The target was an Actinomycetes protein of the Asp23 family (cell envelope-related function).

Target sequence: MTSAPEPDRAERLAALVLAVPDVADLHGGQFGEVATYLPGRRVSGISLTEDACAVHISVRYPANVVEVAARVRAALAAELAVPVHVTVEDVRSEGHPR

Starting antibody Fv, numbered sequentially along each chain: VH: QVQLQESGPGLVKPSETLSLTCTVSGFTYKYPLDHWVRQAPGKGLEWLGVILGGLVTKYNTPFTSRLTISVDTSKNQFSLKLSSVTAADTAVYYCARSRNNDDYHWGQGTLVTVSS VL: EIVLTQSPDFQSVTPKEKVTITCRASQSVGTNLHWYQQKPDQSPKLLIKHATTLESGIPSRFSGSGSGTDFTLTINSLEAEDAATYYCQQLGSWPLTFGQGTKLEIK

All structures and binding effects described here were predicted by computation, and none was measured.

The first mutant carried L:G92Y in CDR-L3 (H: and L: mark the heavy and light chains, and target residues have no prefix). The glycine had only grazed P21. The change was predicted to improve binding, and this mutant became the current lead. The tyrosine lay against P21 and R71, and its backbone hydrogen-bonded to R71. Elsewhere, L:T31 gained a hydrogen bond to R60, while L:W94 left A19. The ring probably helped by covering surface that glycine could not reach.

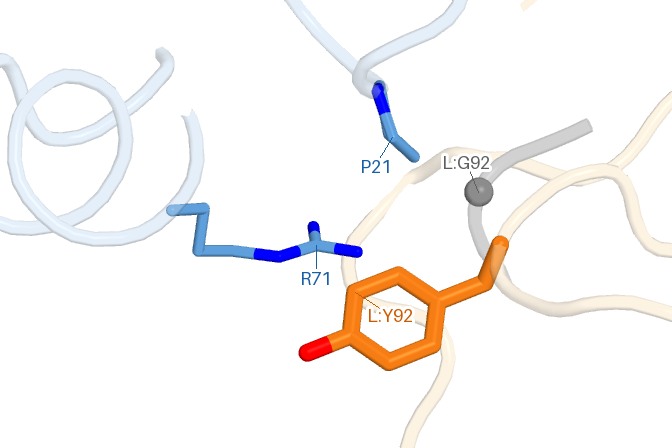
L:G92Y beside P21 and R71, with the old side chain gray, the new one orange and target residues blue. Here and below, any dashes link polar atoms that lie close in one sampled model; the discussion ignores those that don't recur across predictions.

H:Y31I + H:L52I replaced a tyrosine resting on E11, A14 and L18 and a leucine resting on A19, all along one target helix. The mutant ranked worse than the current lead. H:I52 reached both A15 and A19, but H:I31 kept only L18, and contacts of H:L55 with R12 and L:K49 with E94 disappeared. Isoleucine may have been too small to replace the ring.

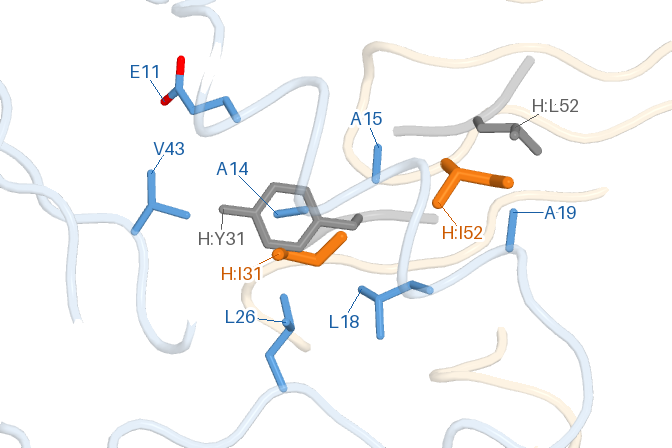
H:Y31I + H:L52I near E11, A14, A15, L18 and A19.

H:Y31R + H:G53L + L:H50W altered the same tyrosine, a glycine brushing A15 and a histidine packed against R60. Predicted affinity fell sharply. The complex could not be modelled reliably, so no contacts were available to explain the loss.

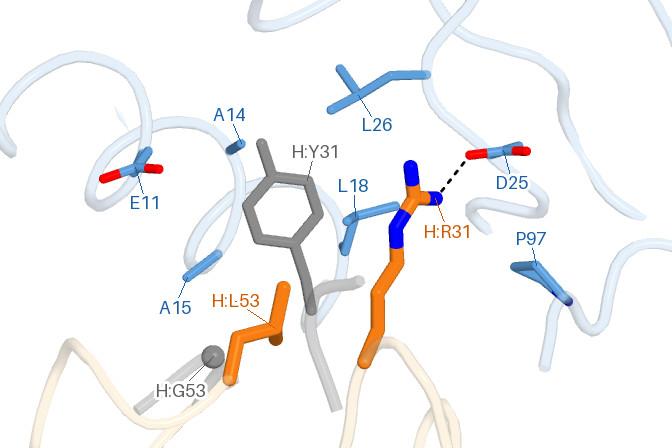
H:Y31R + H:G53L with E11, A14, A15 and L18.

H:F27L + L:G30S changed residues in CDR-H1 and CDR-L1, neither in lasting contact with the target. The pair was expected to enhance affinity and was carried forward. Neither new residue engaged the target, and some contacts elsewhere lapsed, including the bond from L:T31 to R60. The contacts did not explain the gain.

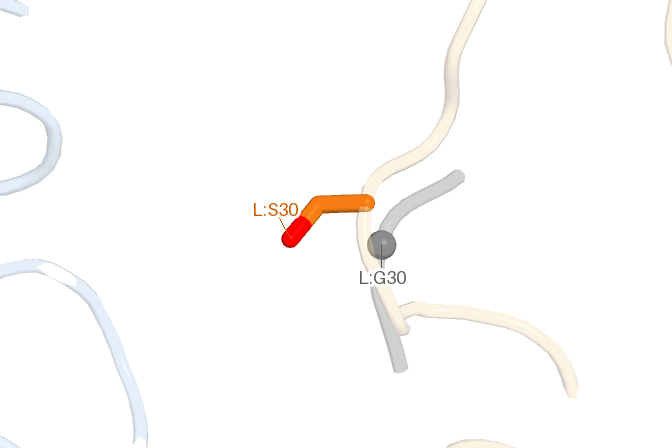
L:G30S, with no target residue near enough to be drawn.

H:Y31G + H:R99N removed the ring covering E11, A14, A15 and L18, along with a CDR-H3 arginine lying against P97. This mutant ranked far worse. H:G31 had no stable partner, H:N99 hydrogen-bonded to H96, and the antibody shifted, forming salt bridges to D25 and E79 but parting L:H50 from R60. The new polar contacts apparently could not make up for the lost packing.

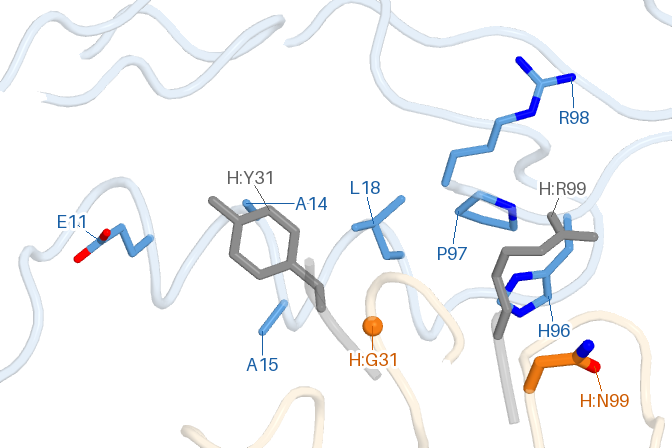
H:Y31G + H:R99N among E11, A14, A15, L18, H96 and P97.

In H:L55S + L:L96V, the heavy-chain leucine had touched P7, E11 and R12, whereas the light-chain leucine had no consistent contact. The changes were predicted to impair binding. H:S55 kept P7 and R12 but lost E11, L:V96 remained unengaged, and the antibody moved on the target. Serine plausibly offered too little nonpolar surface to the aliphatic parts of E11 and R12.

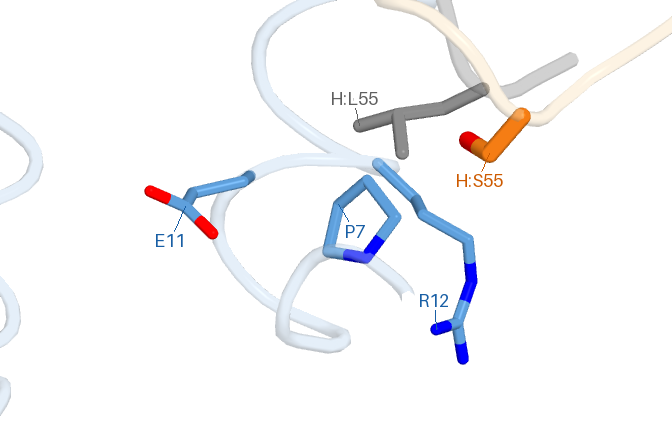
H:L55S beside P7, E11 and R12.

H:L55W + H:V56L + H:R99K enlarged that heavy-chain leucine and the adjacent valine, which sat on R12 and L16, and replaced the arginine on P97. Predicted affinity dropped steeply. H:W55 hydrogen-bonded to the R12 backbone and H:K99 formed a salt bridge with D25, yet H:L56 scarcely reached L16 and the binding orientation changed. The bulkier CDR-H2 may have fitted the helix poorly.

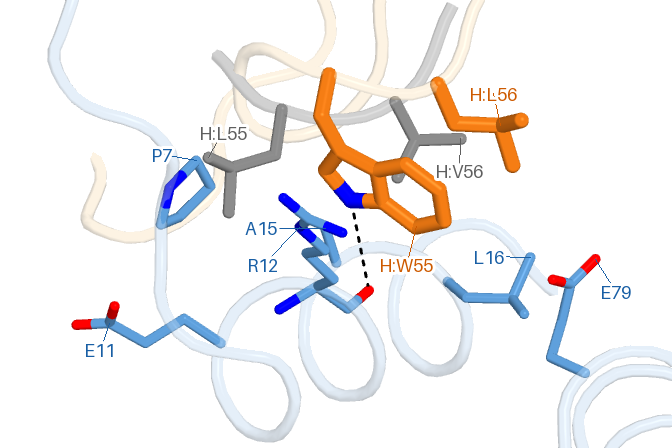
H:L55W + H:V56L near P7, E11, R12 and L16.

H:L33F + H:L52V + H:N100R exchanged two leucines that touched A19 and an asparagine hydrogen-bonded to the backbone of V23 and A24. The mutant ranked better and became the current lead. H:F33 covered L18 and A19, while H:V52 settled on A15. H:R100 kept the A24 bond, leaned on L18 and formed a salt bridge with D25. In addition, H:V56 reached A15, L:T31 regained R60 and L:W94 bonded to the A19 backbone. Broader hydrophobic cover and a complementary charge probably contributed, although no change was tested alone.

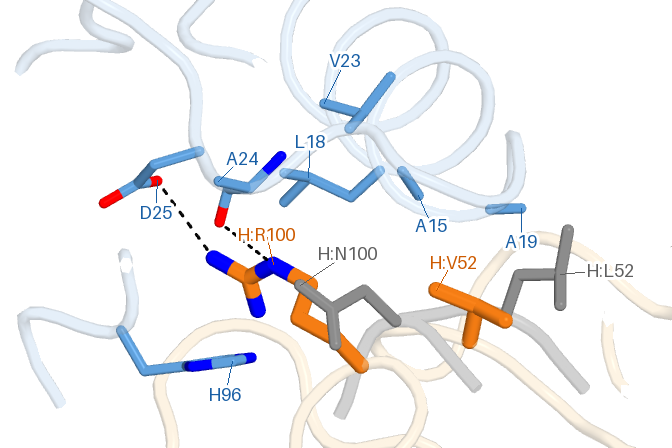
H:N100R + H:L52V with A15, L18, A19, A24 and D25.

H:D103K + L:T31S + L:N32Y altered an aspartate without a regular target partner, a threonine hydrogen-bonded to R60 and an asparagine bonded to both D22 and R60. The combination was expected to reduce affinity greatly. L:Y32 packed against P21 and D22 and still bonded to D22, but both bonds to R60 were gone, and neither L:S31 nor H:K103 held the target. H:F33 also lost L18. Disruption of the polar network around R60 was a likely cause.

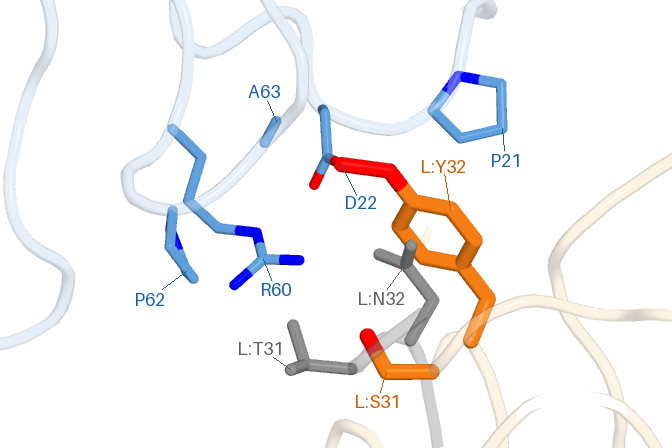
L:N32Y + L:T31S near P21, D22 and R60.

H:F33H + H:R100N + L:Y92F replaced the phenylalanine on L18 and A19, the arginine spanning L18, A24 and D25, and the tyrosine whose backbone bonded to R71. It ranked far worse than the current lead. H:H33 and H:N100 hydrogen-bonded to the backbone of L18 and A24, respectively, while L:F92 merely rested on R71. Although H:V52 picked up L18 and A19, this seemingly did not offset the loss of aromatic packing there and of the D25 salt bridge.

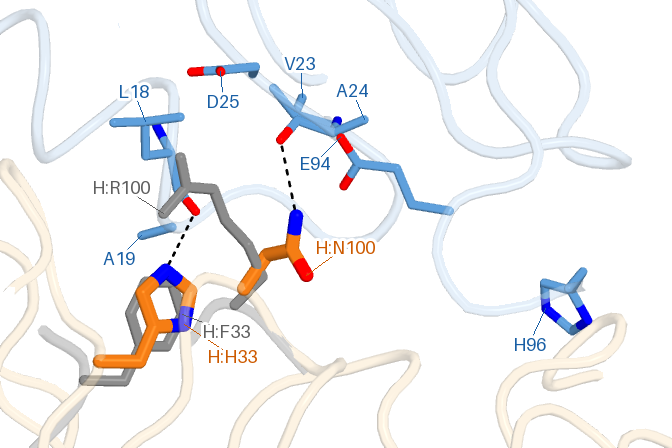
H:R100N + H:F33H beside L18, A19, A24 and D25.

In H:V52T + H:R99T + L:N32H, the valine had touched A15, the arginine had lain against R98, and the asparagine had linked D22 and R60. These changes were predicted to impair binding severely. No dependable arrangement of the complex emerged, leaving the structural cause unknown.

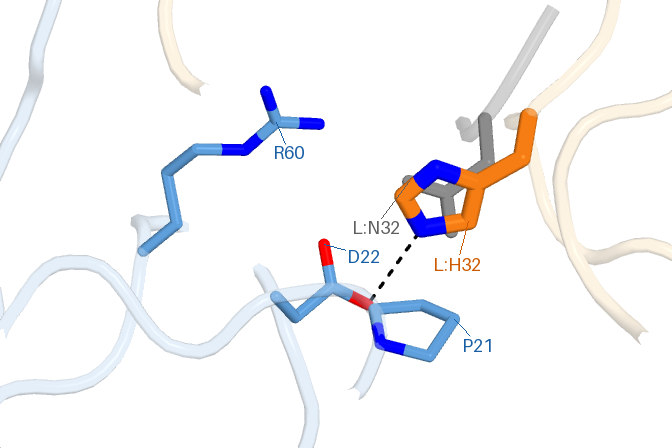
L:N32H with P21, D22 and R60.

H:Y29D + L:W94Q substituted a tyrosine packed against R98 and a tryptophan that covered A19 and hydrogen-bonded to its backbone. Predicted affinity fell by a wide margin. Neither replacement maintained contact with the target, and H:L55 no longer packed against R12. The smaller polar side chains presumably could not fill the space left by the rings.

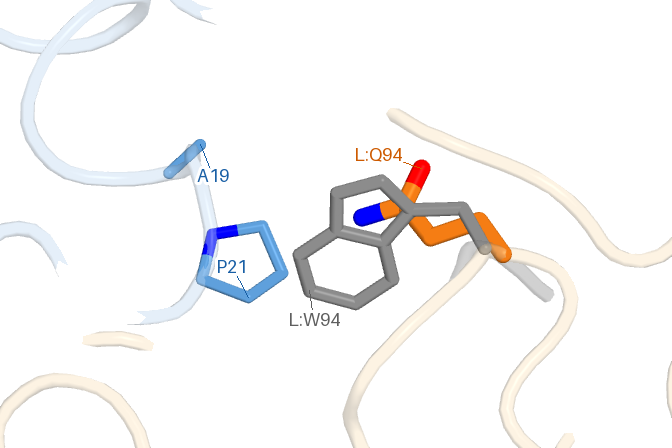
L:W94Q near A19 and P21.

H:V52L + H:R99F restored the original leucine in place of the valine on A15 and exchanged the arginine on R98. The mutant ranked worse. H:L52 returned to A19 and H:F99 found no stable partner, while H:V56 lost A15 and L:W94 lost its bond to A19. Leucine may have crowded its neighbours, though the missing arginine could equally have mattered.

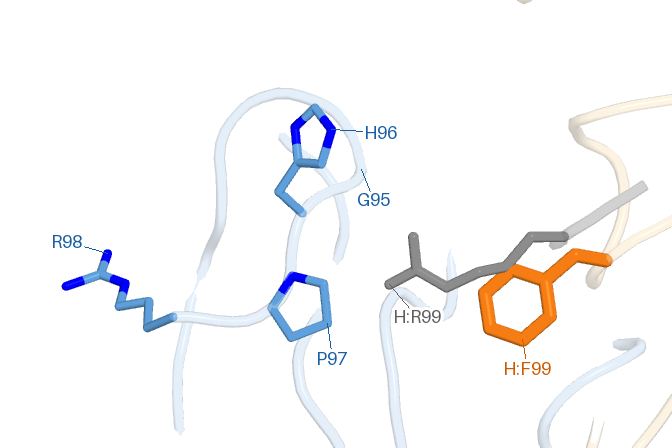
H:R99F beside G95, H96, P97 and R98.

H:L55V + H:D102K shortened the leucine lying on E11 and R12 and reversed the charge at a position with no persistent target contact. A large reduction in affinity was expected for this pair. H:V55 kept the hydrogen bond from its backbone to R12 but packed only against P7, and H:K102 just skimmed G95 and H96. Valine may have lacked the necessary reach, or the lysine may have unsettled an already arginine-rich CDR-H3.

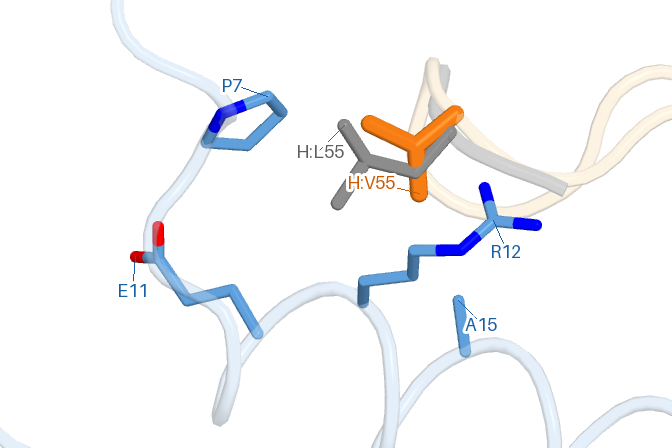
H:L55V with P7, E11, R12 and A15.

L:T31G + L:H50Q changed two partners of R60, the threonine that hydrogen-bonded to it and the histidine that lay against it. The mutant ranked far worse. L:G31 lost contact, L:Q50 hardly reached R60, and the salt bridge from H:R100 to D25 also disappeared. This suggested that the light chain's hold on R60 helped to position the whole antibody.

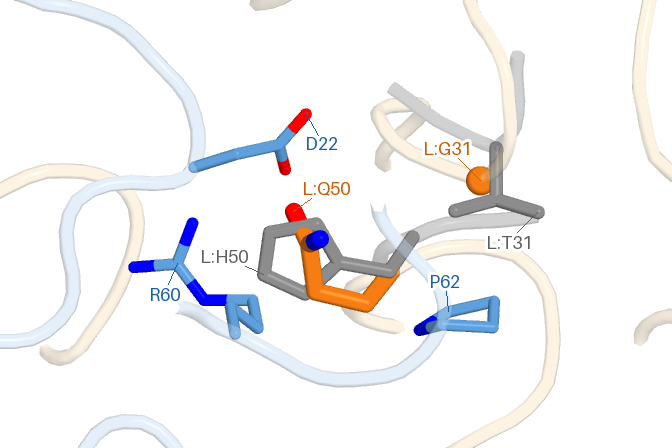
L:H50Q + L:T31G near D22, R60 and P62.

The best design overall combined H:F27L + H:L33F + H:L52V + H:N100R + L:G30S + L:G92Y. It ranked far better than the starting antibody, and its interface was predicted with confidence.

Final sequence: VH: QVQLQESGPGLVKPSETLSLTCTVSGLTYKYPFDHWVRQAPGKGLEWLGVIVGGLVTKYNTPFTSRLTISVDTSKNQFSLKLSSVTAADTAVYYCARSRRNDDYHWGQGTLVTVSS VL: EIVLTQSPDFQSVTPKEKVTITCRASQSVSTNLHWYQQKPDQSPKLLIKHATTLESGIPSRFSGSGSGTDFTLTINSLEAEDAATYYCQQLYSWPLTFGQGTKLEIK

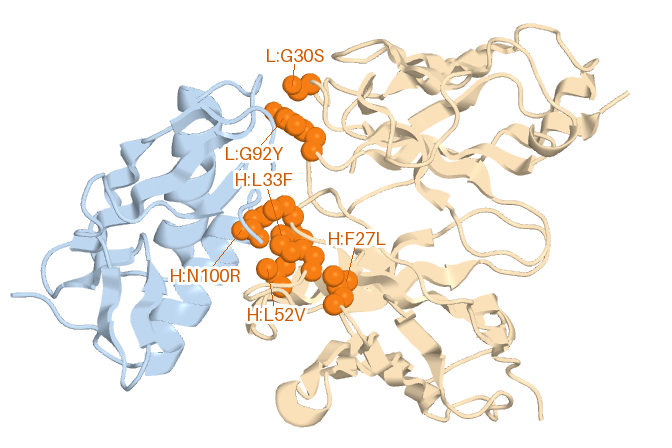
The final complex, with the target pale blue, the antibody pale orange and side chains differing from the start as orange spheres.

Taken together, the predictions favored hydrophobic cover of the target helix from E11 to A19: aromatic rings at H:31, H:33 and L:94, leucine at H:55, and compact valines at H:52 and H:56. Beside this patch they favored arginine at H:100 to pair with D25, hydrogen bonds from L:T31 to R60 and from L:N32 to D22 and R60, and L:H50 packed against R60. At the edges, tyrosine was preferred to glycine at L:92 near R71, H:Y29 and H:R99 rested on R98, and H:K30 bonded to the R42 backbone. Only L:G92Y was tested alone, so the other preferences were inferred from combined changes and modelled contacts. The predictions argued against replacing the interface rings with small or polar residues, resizing H:L55 and H:V56, and giving up the partners of D25 and R60.